# Editing a minibinder against a response regulatory domain

Good afternoon. The target was a response regulatory domain-containing protein from Pseudoalteromonadaceae.

Target sequence: MANIVYLDDEKCLTDIFELVFEDSAHTIITFNHENDAIKHCQQSPPDIFFVDYRLESMLGDAVAHQLPHGIAVVLVTGDLKIESDFIFSHIINKPFKLDELVNVVEKLGANKHEN
Starting binder, the first parent: QSREERLIRRLVEVVARVVERYGASPRVRERYEEFLRAAENGNPDDFDKVLEEALALIAEIRRQ

Structure prediction before any mutation:
Amino acid sequence: MANIVYLDDEKCLTDIFELVFEDSAHTIITFNHENDAIKHCQQSPPDIFFVDYRLESMLGDAVAHQLPHGIAVVLVTGDLKIESDFIFSHIINKPFKLDELVNVVEKLGANKHEN
Amino acid sequence: QSREERLIRRLVEVVARVVERYGASPRVRERYEEFLRAAENGNPDDFDKVLEEALALIAEIRRQ
Repeated sequence: MANIVYLDDEKCLTDIFELVFEDSAHTIITFNHENDAIKHCQQSPPDIFFVDYRLESMLGDAVAHQLPHGIAVVLVTGDLKIESDFIFSHIINKPFKLDELVNVVEKLGANKHEN
Repeated sequence: QSREERLIRRLVEVVARVVERYGASPRVRERYEEFLRAAENGNPDDFDKVLEEALALIAEIRRQ
């Protein structure tokens, strides 16, 4: 089981994300505003942070740069090409698919809790 | 009701709220109504397919 945060300014997408994992053993917290997500992740770092690339006030890699070390960051993007110096654990292309979401969470969640 | 049927029903609710908030052109409304029929009459084990259709429809609505 993993602590998971998803930041996307599109509420319908965060609602769907919560729905997908509703009955799972994972803890899901979603945010629609980047400052709220940053504050939360700095106080209570998750195991996995899913972040949209194009947010209202900044890009998702800029958000990731503000977070504590040790978080597995997954970029969720509708863009064909990403230019970033941030090392993402995985990149998901929108629209996201159930199989990929579940597989990424299981892979990254297992790595965080092996020790 | 199966878990998949419950999730499909809730997914339909999310899509409905998007259509209500942003409106739908005649083309988008036609796709939306096809989505509703597929979600109602489809095999519950096809949640992945219904999810893919819902996300595609939401993306189209948000771009209009």

Every structure I describe, and every gain or loss in binding, came out of a computer; none of it was measured at the bench.

## Round 1: Val14 to Met, with Leu55 to Tyr

This pair underperformed the parent in silico, by a plain margin. Val14 sat midway along the binder's helix 1, touching the target's Cys12 and Ile16, and Leu55 on helix 3 rested against the target's Ile16, Pro95 and Phe96. Met14 traded Cys12 for Asp15, while Tyr55 moved to the target's Leu13, Lys94 and Pro95. The binder's Arg6 and Arg17 also lost salt bridges, to the target's Glu22 and Asp15. Tyrosine's extra size and polarity may have suited this greasy spot poorly, but the two mutations came together, so neither can be blamed alone. The parent stayed as it was.

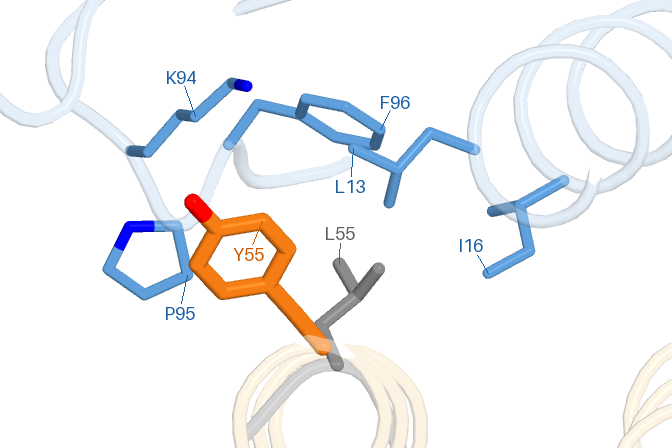
Leu55 to Tyr in close-up, with the old side chain in gray, the new one in orange and the target's Leu13, Ile16, Lys94, Pro95 and Phe96 in blue. Each close-up shows one of several predicted models, with close polar atoms joined by dashes; the text counts only contacts that most of the models share.

## Round 2: Arg6 to Leu, with Glu52 to Asp

In silico, this double mutant fell far behind the parent. Arg6, near the start of helix 1, had formed salt bridges with the target's Glu22 and Asp23. Leu6 carries no charge, and it made no lasting contact with the target. Over on helix 3, position 52 brushed Lys97 before and after, with Asp52 also grazing Leu98. Losing a positive charge opposite two acids is the likelier cause, though the pair was never separated. The parent was kept.

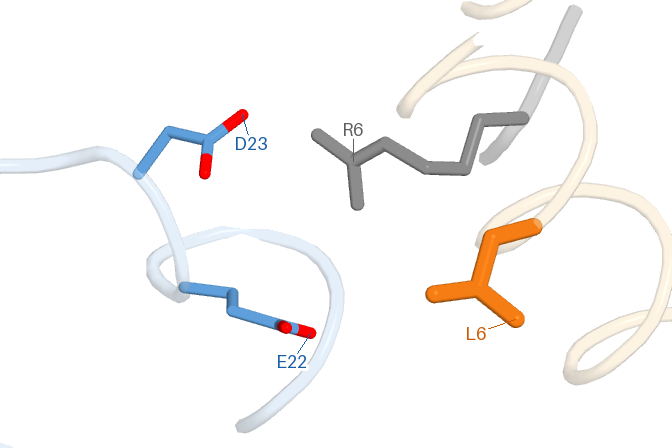
Arg6 to Leu, shown with the target's Glu22 and Asp23.

## Round 3: Val14 to Arg

Here a single mutation underperformed the parent by a wide margin in silico. Val14 had been in contact with the target's Cys12 and Ile16. Arg14 could not be placed with any confidence, so the model offers no reliable new contacts. A plausible reading is that a long, charged side chain was a poor substitute for a compact, nonpolar one beside Ile16. The parent carried on unchanged.

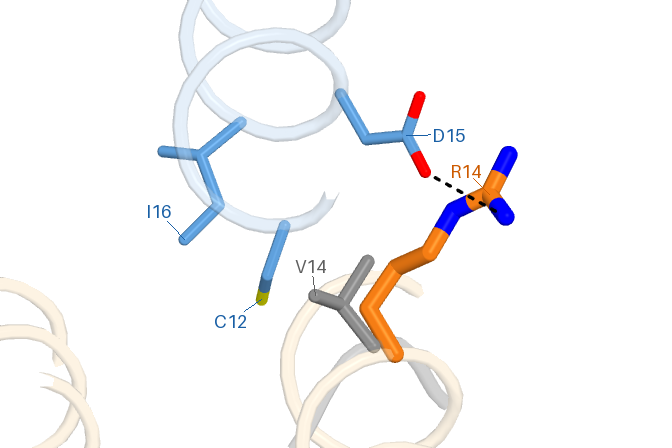
Val14 to Arg, shown with the target's Cys12, Asp15 and Ile16.

## Round 4: Leu55 to Phe

Phe55 was predicted to bind less well than the parent's leucine, a plain loss rather than a collapse. It still met the target's Pro95 and Phe96, but exchanged Ile16 for Leu13. Elsewhere, Arg3 and Arg6 lost salt bridges to Asp23 and Glu22, and Val14 lost Cys12. New hydrogen bonds from the side chains of Arg3 and Asp48 to the target's backbone, at Val20 and Leu98, did not make up the difference. Phenylalanine is just as nonpolar as leucine, so its larger ring is the likelier problem. The parent stood.

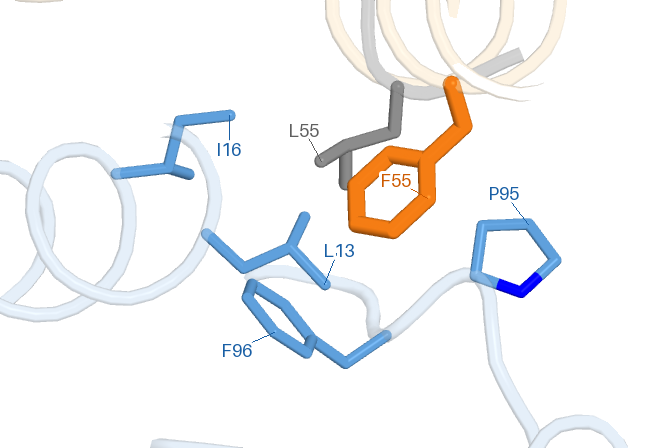
Leu55 to Phe, shown with the target's Leu13, Ile16, Pro95 and Phe96.

## Round 5: Arg3 to Lys, with Ile58 to Phe

Against the parent, this combination did far worse in silico. Arg3, at the start of helix 1, had a salt bridge with the target's Asp23; Lys3 kept the positive charge but held no steady contact. On helix 3, Ile58 had touched Cys12, and Phe58 touched both Cys12 and Ile16. Meanwhile Val14 lost Cys12 and Ile16, and Val18 lost Cys12. The bulkier ring may have crowded out those two valines, but the lost salt bridge is tangled up in the same result. The parent was retained.

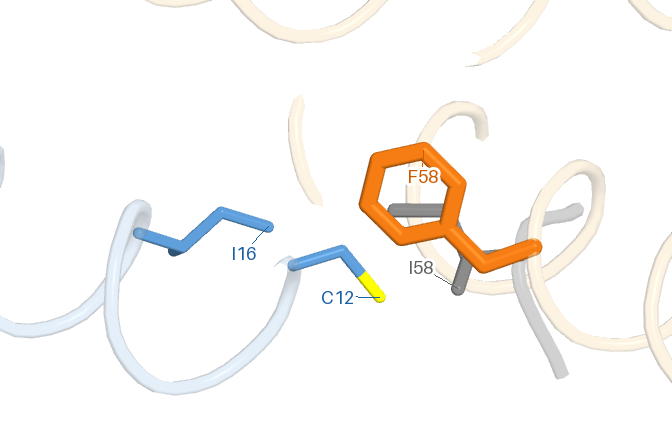
Ile58 to Phe, shown with the target's Cys12 and Ile16.

## Round 6: Asp48 to Pro

This one outperformed the parent in silico, and clearly. Position 48 lies near the start of helix 3, and both the old aspartate and the new proline sat against the target's Leu98. The contact list therefore hardly explains the gain. One inference is that a nonpolar side chain was a better neighbor for leucine than a charged one. Pro48 was carried forward, and this design became the new parent.

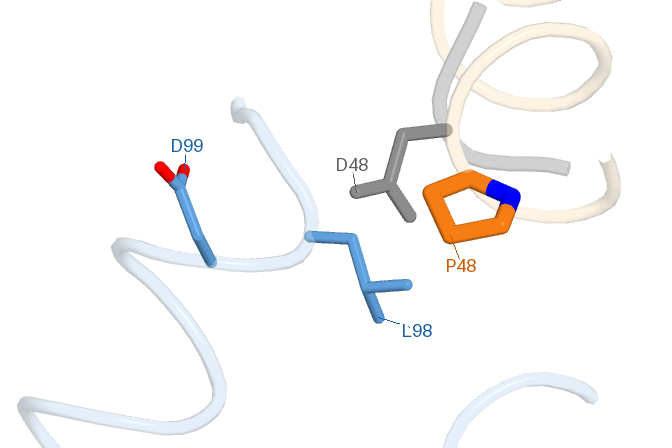
Asp48 to Pro, shown with the target's Leu98 and Asp99.

## Round 7: Val14 to Arg

The mutation from round 3 came back on the new parent, and again it underperformed by a wide margin in silico. This time Arg14 had a clear placement, with a salt bridge to the target's Asp15. What it gave up was valine's contact with Cys12 and Ile16. The new charge pairing apparently did not repay that nonpolar loss. The parent still had Val14.

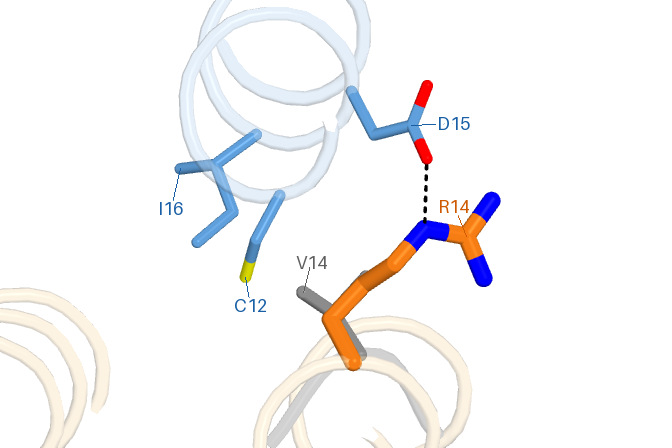
Val14 to Arg on the newer parent, shown with the target's Cys12, Asp15 and Ile16.

## Round 8: Phe47 to Leu, with Leu55 to His

The computed verdict was a large loss against the parent. Both positions are on helix 3. Phe47 had covered the target's Leu19 and Leu98, and Leu55 had met Ile16 and Phe96. Neither replacement settled into a trustworthy position. Histidine is more polar than leucine, which probably counted against it among nonpolar neighbors, but the share due to Leu47 is unknown. The parent was unchanged.

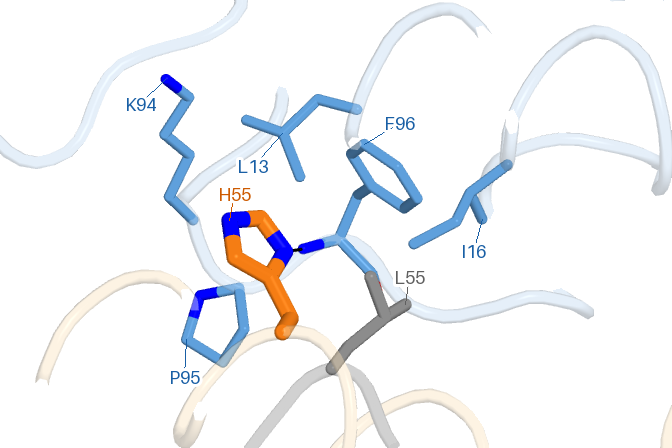
Leu55 to His, shown with the target's Leu13, Ile16, Lys94, Pro95 and Phe96.

## Round 9: Arg10 to Ala, with Arg62 to Lys

These two together underperformed the parent in silico, though not drastically. Arg10 on helix 1 had lain along the target's Leu19 and bridged to Glu22. Ala10 kept the first contact and, having no charge, lost the second. Near the end of helix 3, Lys62 preserved arginine's salt bridge with Glu10. Phe47 also came away from Leu19. The missing bridge to Glu22 is the more visible cost, although the test did not isolate it. Both arginines stayed in the parent.

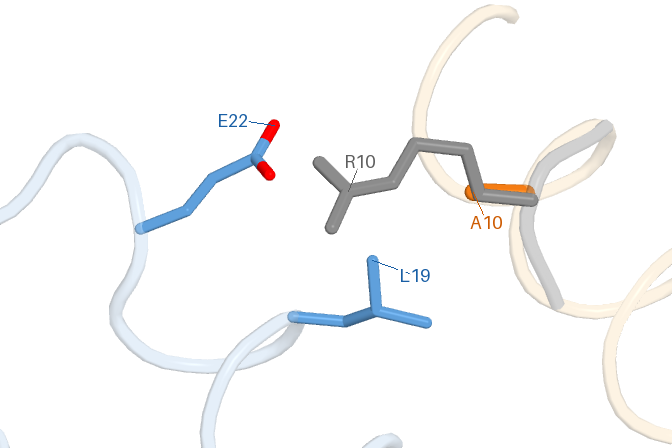
Arg10 to Ala, shown with the target's Leu19 and Glu22.

## Round 10: Leu55 to Ala

Cutting Leu55 back to alanine left the design far behind its parent in silico. The leucine had reached the target's Ile16 and Phe96; no dependable contact was modelled for Ala55. The simplest inference is size: alanine was too short to fill the space. Leu55 remained in the parent.

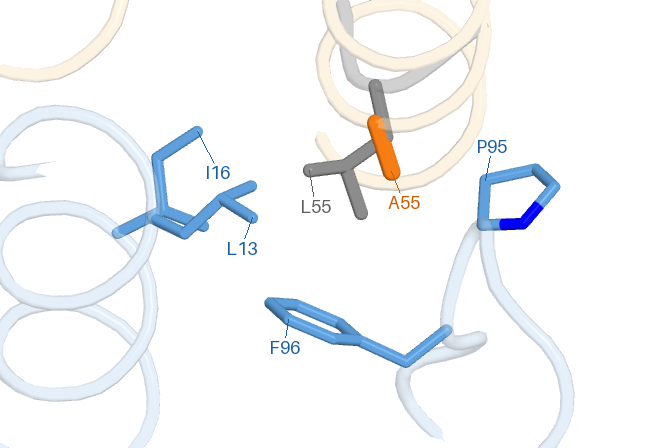
Leu55 to Ala, shown with the target's Leu13, Ile16, Pro95 and Phe96.

## Round 11: Ala56 to Glu

Glu56 came out level with the parent in silico. Ala56, on helix 3, had no steady contact with the target, and Glu56 only grazed Pro95. With so little touching the target either way, a near tie is unsurprising. The mutation was not carried forward.

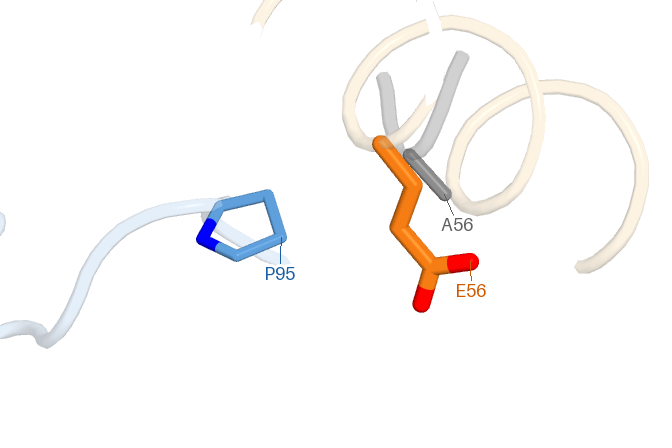
Ala56 to Glu, shown with the target's Pro95.

## Round 12: Arg9 to Glu, with Val18 to His

Both on helix 1, these mutations together outperformed the parent in silico by a plain margin. Position 9 made no steady contact before or after, so its part is unexplained. At position 18, histidine kept valine's contact with the target's Cys12. Other parts of the binder gained: Val14 reached Asp15, Ile58 reached Leu13, and Arg62 added a salt bridge with Asp9. Those additions may account for the improvement, but which mutation brought them is unknown. Glu9 and His18 joined Pro48 in the new parent.

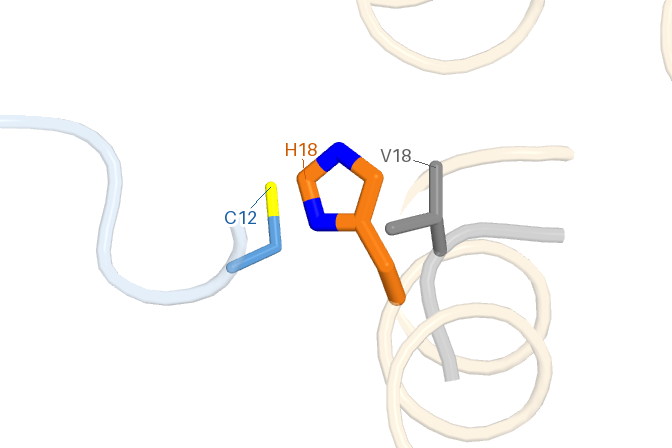
Val18 to His, shown with the target's Cys12.

## Round 13: Leu51 to Val

With valine at 51, the design underperformed the parent in silico. Leu51, on helix 3, had rested against the target's Leu98, and Val51 still did. The losses lay elsewhere: Leu7 and Phe47 let go of Leu19, and Val14 let go of Ile16. The binder's Glu52 also ended up close to the target's Asp99, a pairing of like charges. Valine's smaller size may have loosened the surrounding fit. The parent kept Leu51.

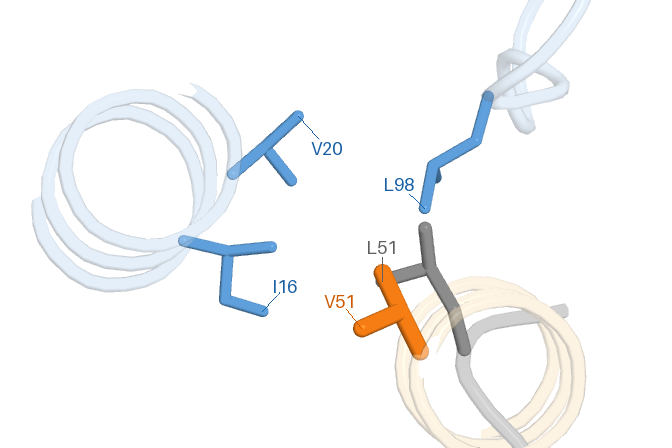
Leu51 to Val, shown with the target's Ile16, Val20 and Leu98.

## Round 14: Ala38 to Gly, with Leu51 to Val

Valine returned at 51, now with a glycine on helix 2, and the pair again ranked below the parent in silico. Position 38 had no steady contact with the target in either form. This time Val51 lost Leu98 and only skimmed Ile16 and Val20. Leu7 lost Leu19, Ile58 lost Leu13, and Arg62 lost its bridge to Asp9. A shorter side chain at 51 is again a reasonable suspect, since valine alone had also done worse. The parent was kept.

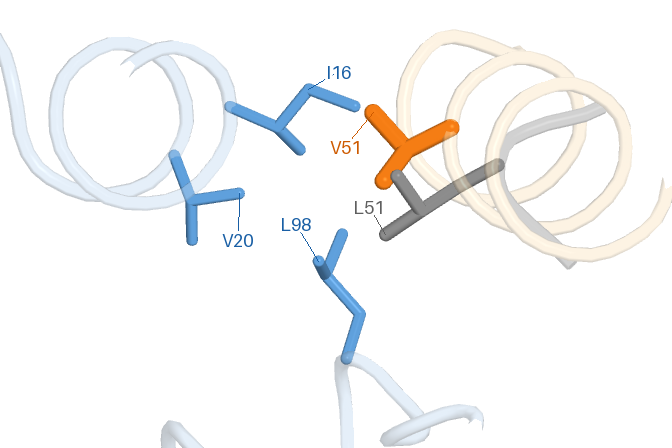
Leu51 to Val in the design that also carried Gly38, shown with the target's Ile16, Val20 and Leu98.

## Round 15: Leu51 to Lys

Lysine at the same position underperformed by a wide margin in silico. Leucine's contact with the target's Leu98 had no reliable replacement, because Lys51 was not placed with confidence. A positive charge probably sat badly where a nonpolar side chain had faced a leucine. Leu51 stayed in the parent.

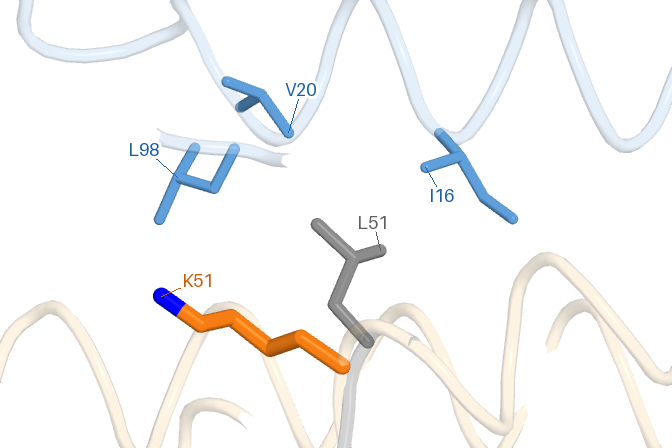
Leu51 to Lys, laid onto the earlier design's pose, with the target's Ile16, Val20 and Leu98.

## Round 16: Leu11 to Lys, with Ala56 to Lys

Two lysines, one on each of the contacting helices, left the design far below the parent in silico. Leu11 on helix 1 had pressed against the target's Ile16, while Ala56 had made only slight contact with Pro95. Neither lysine had a dependable modelled position. Putting a charge in place of the leucine is the likelier fault, given how little Ala56 had contributed, but the two were not tested apart. The parent held.

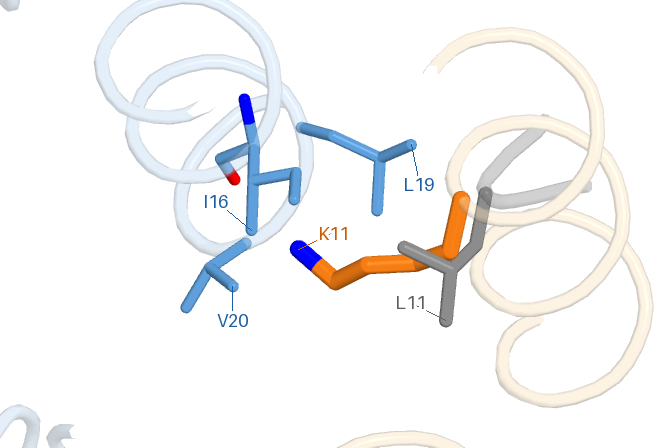
Leu11 to Lys, laid onto the earlier design's pose, with the target's Ile16, Leu19 and Val20.

## Round 17: Leu11 to Tyr, with Val14 to Pro

This pair, too, trailed the parent by a large margin in silico. The two residues are neighbors on helix 1: Leu11 had met the target's Ile16, and Val14 had met Cys12, Asp15 and Ile16. Neither new side chain was confidently placed, so the model cannot say which did the damage. Tyrosine is bulkier and more polar than leucine, which may have been part of it. The parent kept both original residues.

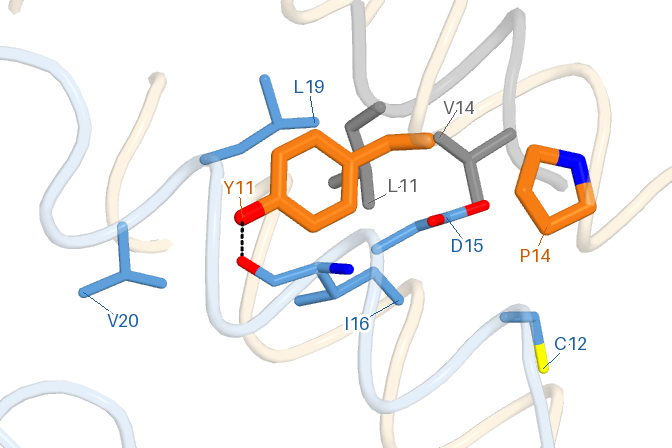
Leu11 to Tyr and Val14 to Pro, shown with the target's Cys12, Asp15, Ile16, Leu19 and Val20.

## Round 18: Arg17 to Trp, with Pro48 to Val

In silico, this double mutant was far weaker than the parent. Position 17 on helix 1 had no steady contact with the target as arginine or as tryptophan, and Val48 still touched Leu98 as proline had. The changes showed up elsewhere: Arg10 swapped its bridge from Glu22 to Asp15, and Val14 lost Asp15 and Ile16. Those shifts fit a weaker interface, but the contacts do not reveal which mutation caused them. The parent was left intact.

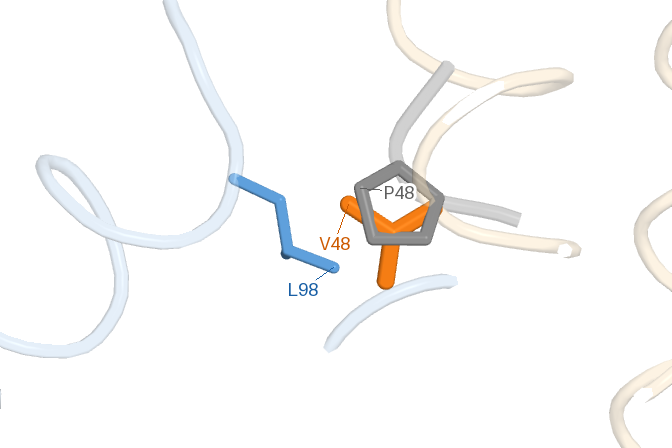
Pro48 to Val, shown with the target's Leu98.

## The best design

The parent from round 12 was the overall best. It carried Glu9, His18 and Pro48, and was predicted to bind far better than the starting design.

Final binder: QSREERLIERLVEVVARHVERYGASPRVRERYEEFLRAAENGNPDDFPKVLEEALALIAEIRRQ

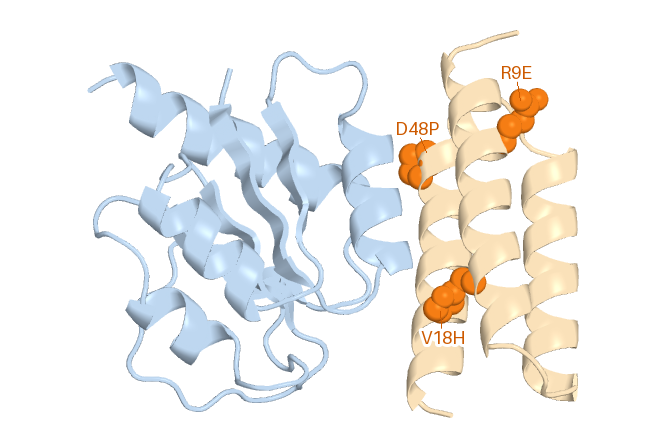
The whole final complex, with the target in pale blue, the binder in pale orange and the side chains that differ from the start as orange spheres.

## What this target wants from a binder

The predictions favor a nonpolar core flanked by positive charge. Binder positions 11, 14, 51 and 55 carried much of that core, facing the target's Cys12, Ile16, Phe96 and Leu98. Leucine served best at 51 and 55: valine at 51 and phenylalanine at 55 each cost something alone, while lysine at 51 and alanine at 55 cost far more. Position 14 favored valine, and arginine there failed twice, even with a salt bridge. Leucine at 11 also looks worth keeping, though its replacements were only tested in pairs.

Phe47 and Ile58 completed the nonpolar surface, with the same caution about paired tests. At 48, proline beat aspartate by itself; valine's poor showing there came alongside another mutation. Histidine at 18 was compatible with the best design, but its own contribution is unproven.

Around the edge, the predictions favor arginines at 3, 6, 10 and 62, opposite the target's acidic Asp9, Glu10, Glu22 and Asp23. Lysine could keep the bridge at 62, but held none at 3. The evidence on these charges comes from combined mutations, so it is suggestive rather than settled.

What to avoid, on these predictions, is a charge within the nonpolar core, a side chain too short to fill it, or extra bulk at 55. Position 56 tolerated glutamate, so a site with little contact may offer more freedom.